Client: A histidine sits amid the helical binding face of my target, a hemerythrin HHE cation binding domain-containing protein from Oxalobacteraceae.

Target sequence: MASIHHPNARRPRDAFAESPIKTLRRDHDLIRKLADKYLNGHSLDVRRQAAIQLVQAIHTHSRLEEAVFYPGVRKIEPNLVAHFEEEHLNVDDMLAALQGMHIDERRADMLMRDMIQSTLAHIREEEEELFPMLELAQLDLSAVALEMQVFEANLVHMQAQFGKLGVRH

Starting minibinder: QKEGIIASFWILMQNVIFALYLMAKGKLSSETLDKIIKQAKKALEEAKKRGNKEEVEEIEEVLEIFEELKKELESQ

Modelled complex:
């Protein structure tokens, strides 16, 4: 990653990188908040916006875990990590099925609710079973923390590049 | 004409980014690519049902990228 401009240009130092578990808990908290907003939304517009944001948050969070976090911690509990990866496949199938549906449709609402239930159970299971094991093992996650930051920076950069493809011709 | 819950193109572009990231790290698997292709094909089916020709063309371009990556993975 290169720092081209000076608004907030400096890379965080490794000594001050946020722990991976804290990063994932923050993502989980966002997902929980968006899920609650969908489930308790008073208007279709509120639910539509929550659904869009929730799908994006879930998809991005899952990719970060699969690309960086799970490989970085797999050796501690390889069977548990494999189980979580299977749960990702199930949620990803639901995300794919939601493509092209309108929020007004009953089937879209039913699928959203199933996806939320599965996702909330999945992140609770991570927080209750995997995270305590990593903390007890006192695993040094500083390399994972740095790679998570690199993953995020690469996503932002490539999103900007691919966002321009829709303007061809 | 109404926008869907998920912008199909957003998910596909994220999956291109994810695949390219994994390829650069030497970590892209055939299983991951098969999952991504399955999702893109489902998005293509929905775009065709809506009759949105621009969306269909964009998804087809993305599928070509994924299928070329798959060929390279299988030949190496």
């Amino acid at each position: 990653m290169a720092s081209i401009h000076h608004p907030n240009a400096r890379r965080p130092r490794d000594a001050f990188a946020e722990s991976p578990i804290k990063t994932l808990r923050r993502d989980h908290d966002l997902i929980r908040k968006l899920a609650d907003k969908y489930l308790n939304g008073h208007s279709l517009d509120v639910r539509r916006q929550a659904a869009i944001q929730l799908v994006q948050a879930i998809h991005t969070h899952s990719r970060l875990e699969e690309a960086v976090f799970y490989p970085g911690v797999r050796k501690i509990e390889p069977n548990l990590v494999a189980h979580f990866e299977e749960e990702h496949l199930n949620v990803d199938d639901m995300l794919a099925a939601l493509q092209g549906m309108h929020i007004d449709e009953r089937r879209a609402d039913m699928l959203m609710r199933d996806m939320i239930q599965s996702t909330l159970a999945h992140i609770r299971e991570e927080e209750e079973e995997l995270f305590p094991m990593l903390e007890l093992a006192q695993l040094d996650l500083s390399a994972v923390a740095l790679e998570m930051q690199v993953f995020e920076a690469n996503l932002v950069h490539m999103q900007a590049q691919f966002g321009k493809l829709g303007v061809r011709h | 004409q109404k926008e869907g819950i998920i912008a199909s193109f957003w998910i596909l572009m994220q999956n291109v980014i994810f695949a390219l990231y994994l390829m650069a790290k030497g970590k892209l698997s055939s299983e991951t690519l098969d999952k991504i292709i399955k999702q893109a094909k489902k998005a293509l089916e929905e775009a065709k049902k809506r009759g949105n020709k621009e969306e269909v063309e964009e998804i087809e371009e993305v599928l070509e990228i994924f299928e070329e990556l798959k060929k390279e993975l299988e030949s190496q």

Consultant: That is the target's His59, which meets the binder's first helix. Every structure and binding verdict here comes from computation, not experiment. Swapped residues are the binder's, their partners are the target's, and the reference is the best design so far.

Client: In the first helix, Met13 touches Phe162, Phe18 touches Arg63 and Phe151, and Leu20 touches Met158 and Phe162. Would Met13→Ala/Phe18→Leu/Leu20→Tyr bind more weakly or strongly than the start?

Consultant: More weakly, the prediction says. Ala13 and Leu18 keep their partners, but Tyr20 loses Phe162. Thinner hydrophobic packing may be responsible, though no single swap can be blamed.

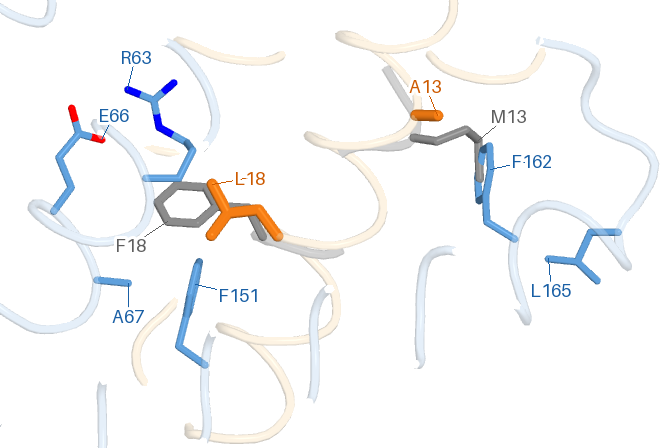
Phe18→Leu and Met13→Ala near target Arg63, Phe151 and Phe162, with old side chains gray, new ones orange and target residues blue. The close-ups each come from a single predicted structure, whose polar contacts are dashed; a bond that most other predictions lack is treated as absent in the text.

Client: Glu54, in the third helix, has no steady partner. Would you expect Glu54→Gln to destabilise the complex?

Consultant: No, predicted stability stays about the same. Gln54 only grazes His169, so the charge here probably matters little.

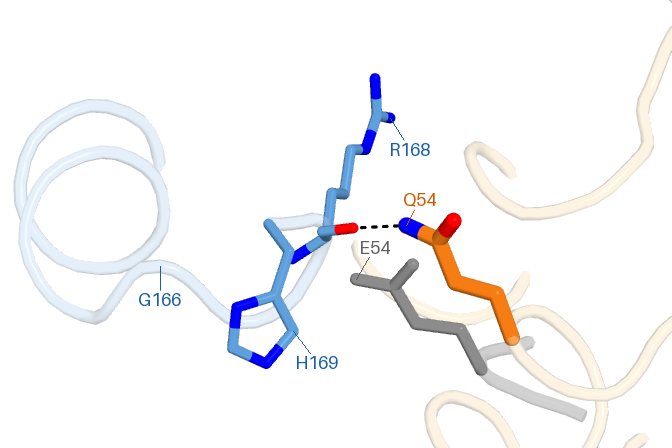
Glu54→Gln near target Arg168 and His169.

Client: Gln39, in the second helix, rests on Ala96. Is Gln39→Asn an improvement?

Consultant: No, it is computed to be on par. The shorter amide just brushes Ala96 and Gln99, suggesting that the original contact contributes little.

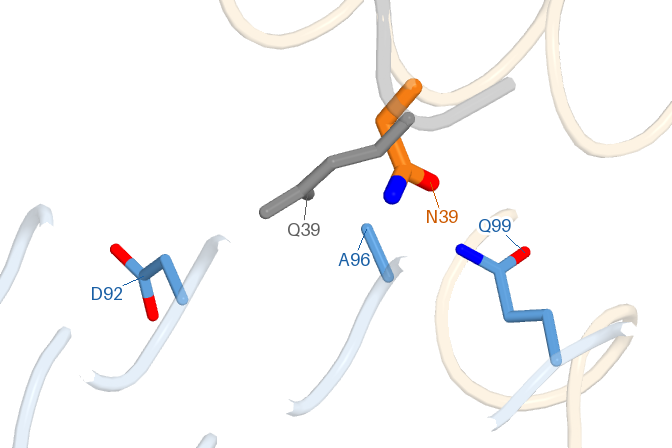
Gln39→Asn near target Ala96 and Gln99.

Client: Trp10, early in the first helix, lies against Gln56 and His59. Would Trp10→Pro tighten or loosen the grip?

Consultant: Tighten it greatly, in the model, and this becomes the reference. Pro10 touches only Gln56, but the binder's preceding loop rearranges: Gly4 gains a backbone hydrogen bond with Ile103, and Ile6 replaces Ile5 in bonding to Met101. Proline is well tolerated near a helix's beginning, and its rigidity, or the loss of bulk, may help seat that loop.

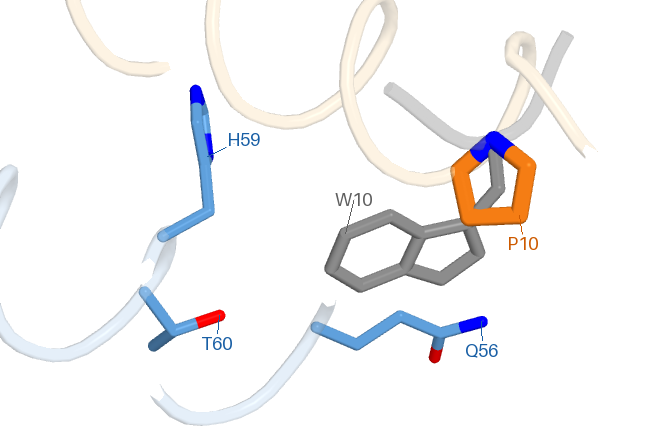
Trp10→Pro near target Gln56 and His59.

Client: Glu58, in the third helix, has no lasting contact. Does Glu58→Met impair binding?

Consultant: Yes, predicted binding is impaired. Met58 finds no partner either, and the contacts don't explain the decline.

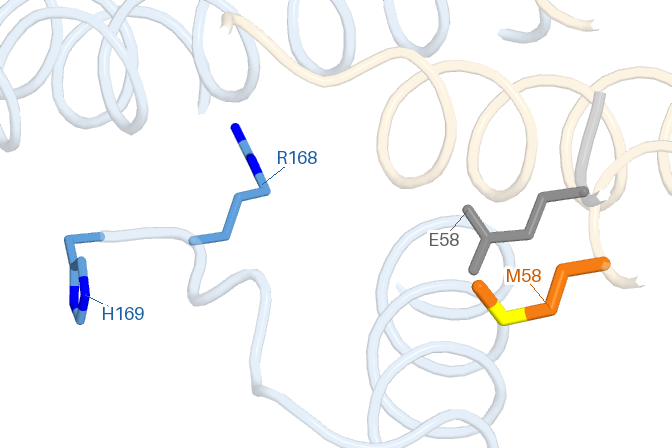
Glu58→Met near target Arg168 and His169.

Client: Gln14, in the first helix, packs and hydrogen-bonds with His59 and Thr60. After Gln14→Val, is binding more or less avid?

Consultant: More avid, by prediction, so Val14 joins the reference. It nestles against His59, Arg63 and Leu155, while the binder's Val16 gains Met158 and Ile17 gains Phe151. Compact nonpolar packing seems worth more here than the hydrogen bonds.

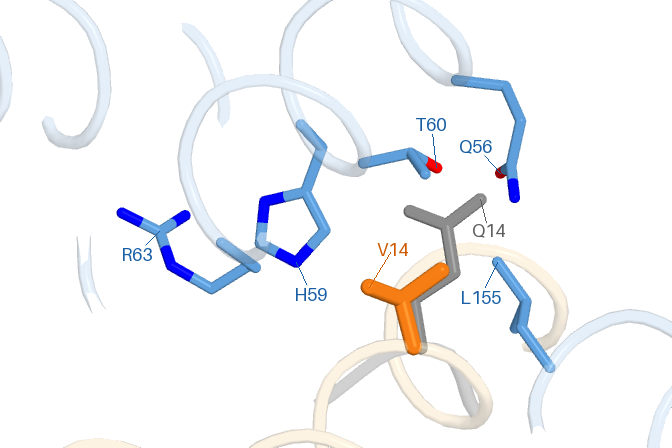
Gln14→Val near target His59, Thr60, Arg63 and Leu155.

Client: Phe18 now lies on Arg63, Glu66 and Ala67. Would Phe18→Glu bind more weakly or strongly?

Consultant: Probably neither; the predictions are roughly equal. Glu18 touches Phe151 and forms a salt bridge with Arg63, which may compensate for the missing ring. The reference keeps Phe18.

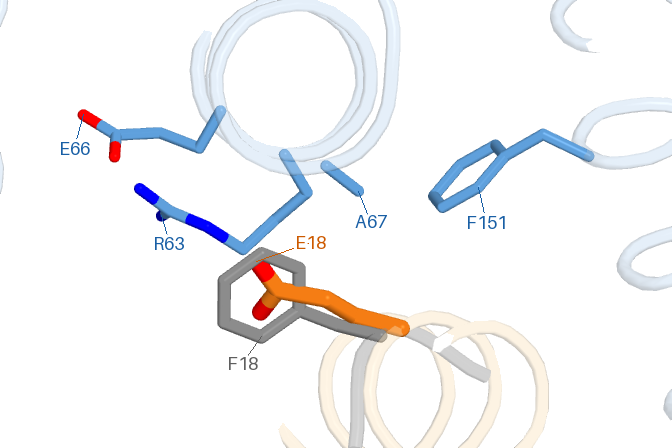
Phe18→Glu near target Arg63 and Phe151.

Client: The loop's Ile5 touches Gly100 and His102, and Glu54 grazes Gly166. Tyr21, in the first helix, packs against Ala67, Val68 and Phe151 and hydrogen-bonds to Glu147. Would Ile5→Ala/Tyr21→Arg/Glu54→Gln destabilise the complex?

Consultant: No, modelled stability holds about level. Ala5 and Gln54 make only glancing contacts, while Arg21 keeps Phe151 and forms a salt bridge with Glu147. That pairing may offset the lost packing.

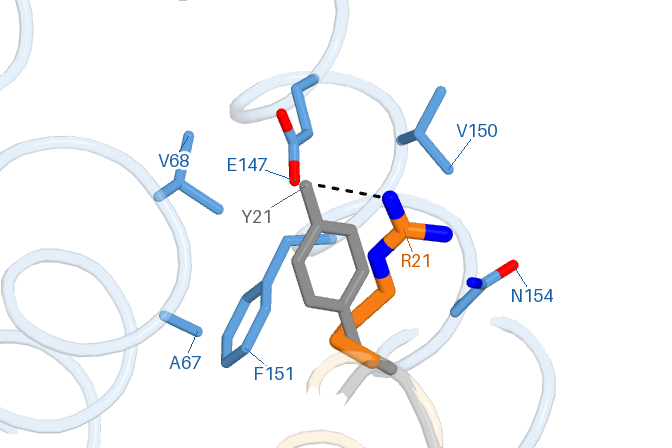
Tyr21→Arg near target Ala67, Val68, Glu147 and Phe151.

Client: Back to Phe18, on Arg63, Glu66 and Ala67. Is Phe18→Leu alone an improvement?

Consultant: No, it's a predicted step backward. Leu18 hardly reaches Arg63, Ala67 or Phe151, and the binder's Leu22 loses Ala67. Leucine apparently offers neither the ring's breadth nor glutamate's compensating charge.

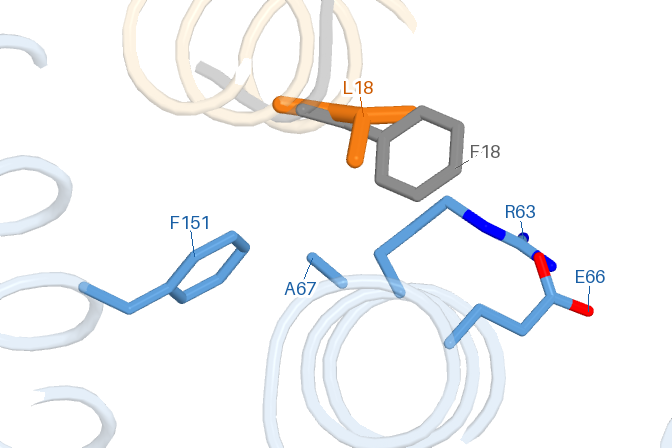
Phe18→Leu near target Arg63, Ala67 and Phe151.

Client: Asn15 hydrogen-bonds to His59, Phe18 covers the Arg63 patch, and Gln39 skims Gln99. Would Asn15→Asp/Phe18→Pro/Gln39→Ala tighten or loosen the grip?

Consultant: Loosen it drastically, the model suggests, with no reliable placement of the binder to read contacts from. A mid-helix proline could disrupt the main binding helix, but the other swaps may contribute.

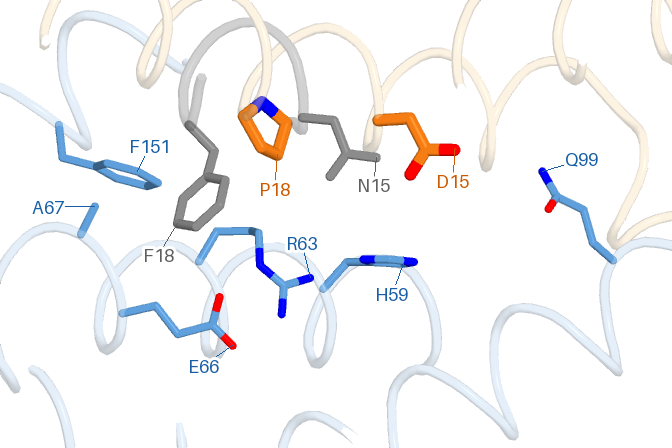
Phe18→Pro and Asn15→Asp with target His59, Arg63, Glu66 and Ala67.

Client: Does Phe18→His, putting another ring against Arg63, Glu66 and Ala67, impair binding?

Consultant: Yes, computed binding suffers. His18 keeps Arg63 and Ala67 but not Glu66, and the binder's Leu22 again loses Ala67. This smaller, more polar ring probably packs less well, without a salt bridge to make up for it.

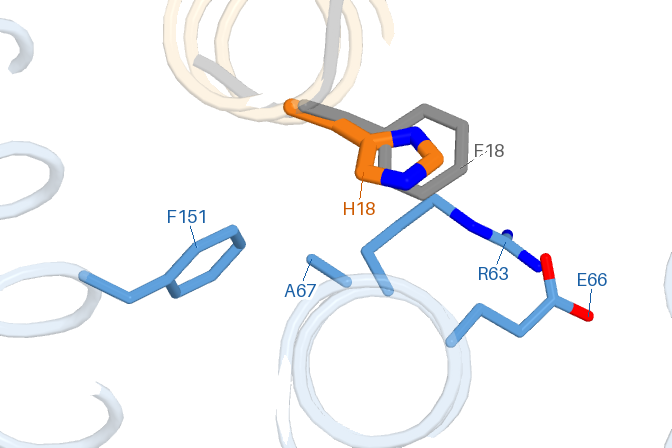
Phe18→His near target Arg63, Glu66 and Ala67.

Client: Leu22, late in the first helix, rests on Ala67. After Leu22→Phe, is binding more or less avid?

Consultant: Far less avid, as modelled. Phe22 still touches Ala67, while the binder's Val16 loses Met158. The bulk might tilt the helix, but these contacts hardly explain so large a drop.

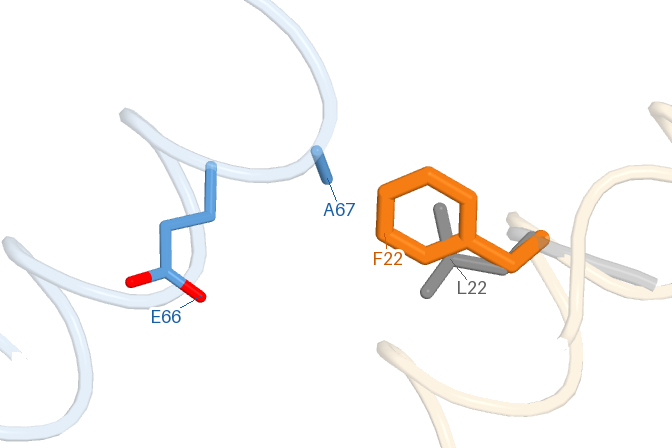
Leu22→Phe near target Glu66 and Ala67.

Client: Pro10 grazes Gln56, Ile11 packs against Val55, His59 and Gln99, and Phe18 covers the Arg63 patch. Would Pro10→Trp/Ile11→Phe/Phe18→Lys bind more weakly or strongly?

Consultant: Much more weakly, by prediction. Trp10 meets Gln56, and Phe11 contacts His59 and Leu95. Lys18 pairs with Glu66 but puts positive charge beside Arg63. The binder's loop also loses backbone bonds to Gly100 and Ile103. Undoing the helpful proline plausibly contributes, though the effects can't be separated.

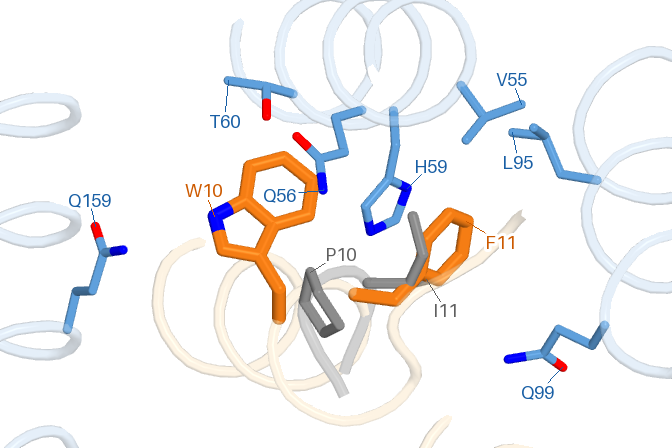
Ile11→Phe and Pro10→Trp near target Val55, Gln56, His59 and Leu95.

Client: The loop's Ile6 packs against Val55, Leu98 and Ile103, with backbone bonds to Gly100 and Met101. Ile11 touches Val55, His59 and Gln99, and Met13 touches Met158, Gln159 and Phe162. Would Ile6→Thr/Ile11→Val/Met13→Arg destabilise the complex?

Consultant: Yes, it is predicted to be severely destabilised. Thr6 touches only Gln99, Val11 only His59 and Arg13 only Phe162, and the loop's backbone bonds to Gly100, Met101 and Ile103 vanish. Together, these smaller or more polar side chains probably give up the hydrophobic anchoring.

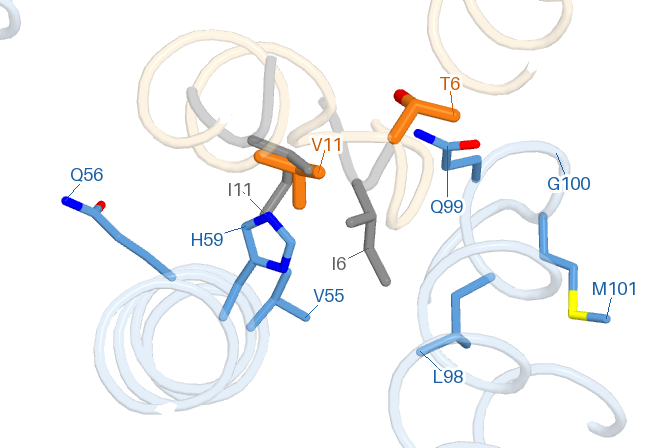
Ile6→Thr and Ile11→Val near target Val55, His59, Leu98 and Gln99.

Client: Glu58 still lacks a steady partner. Is Glu58→Leu an improvement?

Consultant: No, it's predicted to be on par. Leu58 reaches Phe162, which methionine did not, but this peripheral contact seems to buy nothing over glutamate.

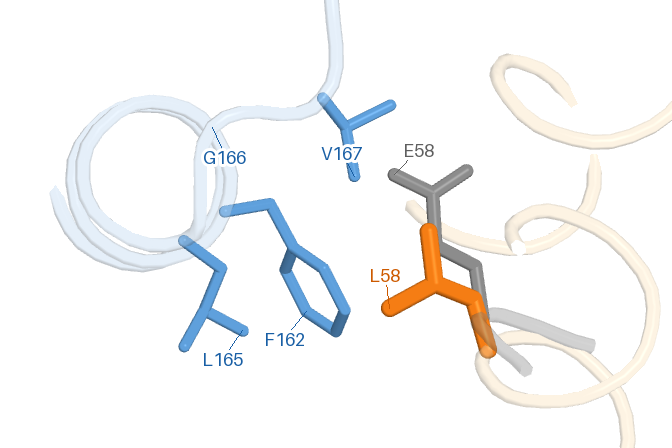
Glu58→Leu near target Phe162 and Leu165.

Client: Ile5 touches Gly100 and His102. Ile17, in the first helix, sits among Phe151, Asn154, Leu155 and Met158, and Leu33, in the second, has no steady partner. Would Ile5→Tyr/Ile17→Val/Leu33→Ile tighten or loosen the grip?

Consultant: Tighten it, the prediction says, so this variant becomes the reference. Tyr5 rests on Gly100, Val17 keeps the same partners, and Ile33 stays off the target. Elsewhere, the binder's Ile11 gains Leu95, Phe18 gains Phe151, and Lys42 hydrogen-bonds to Gln99's backbone. The binder may settle more snugly, but no swap earns individual credit.

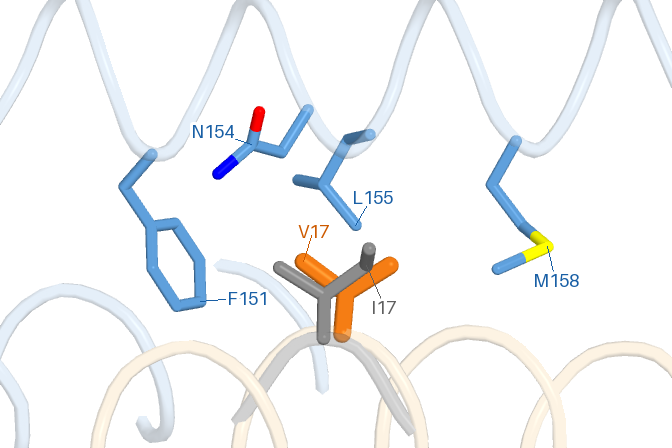
Ile17→Val near target Phe151, Asn154, Leu155 and Met158.

Client: Which design is best overall?

Consultant: That last one, carrying Ile5→Tyr/Trp10→Pro/Gln14→Val/Ile17→Val/Leu33→Ile. It has a confidently modelled interface and is predicted to bind far better than the start.

Final sequence: QKEGYIASFPILMVNVVFALYLMAKGKLSSETIDKIIKQAKKALEEAKKRGNKEEVEEIEEVLEIFEELKKELESQ

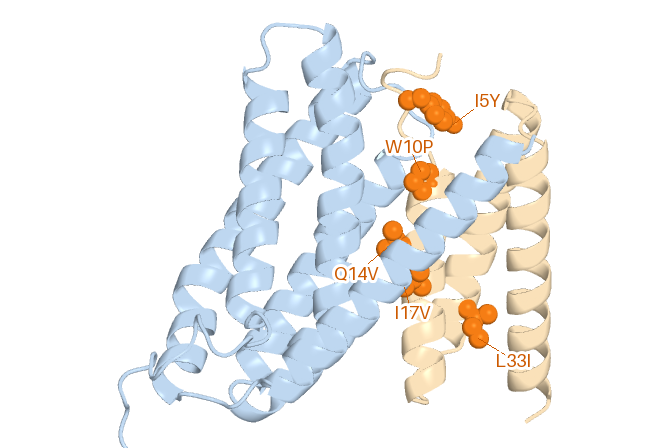
The final complex, with the target pale blue, the binder pale orange and side chains that differ from the start as orange spheres.

Client: So what does this target want from a binder?

Consultant: The predictions favor a loop bonded backbone to backbone with the target's Gly100, Met101 and Ile103, with hydrophobic Ile6 and Ile11 against Val55, and Pro10 early in the adjoining helix. Along that helix, they favor compact nonpolar Val14 against His59, Arg63 and Leu155, and Val17 against Phe151 and Met158. The best design also keeps Met13 on Met158, Asn15 bonded to His59, and Tyr21 and Lys25 paired with Glu147. Position 18 suits phenylalanine, or glutamate to pair with Arg63.

They disfavor leucine or histidine at 18, phenylalanine at 22 and methionine at 58. On evidence from combined swaps only, they also warn against proline or lysine at 18, and against trimming the hydrophobic side chains at 6 and 11.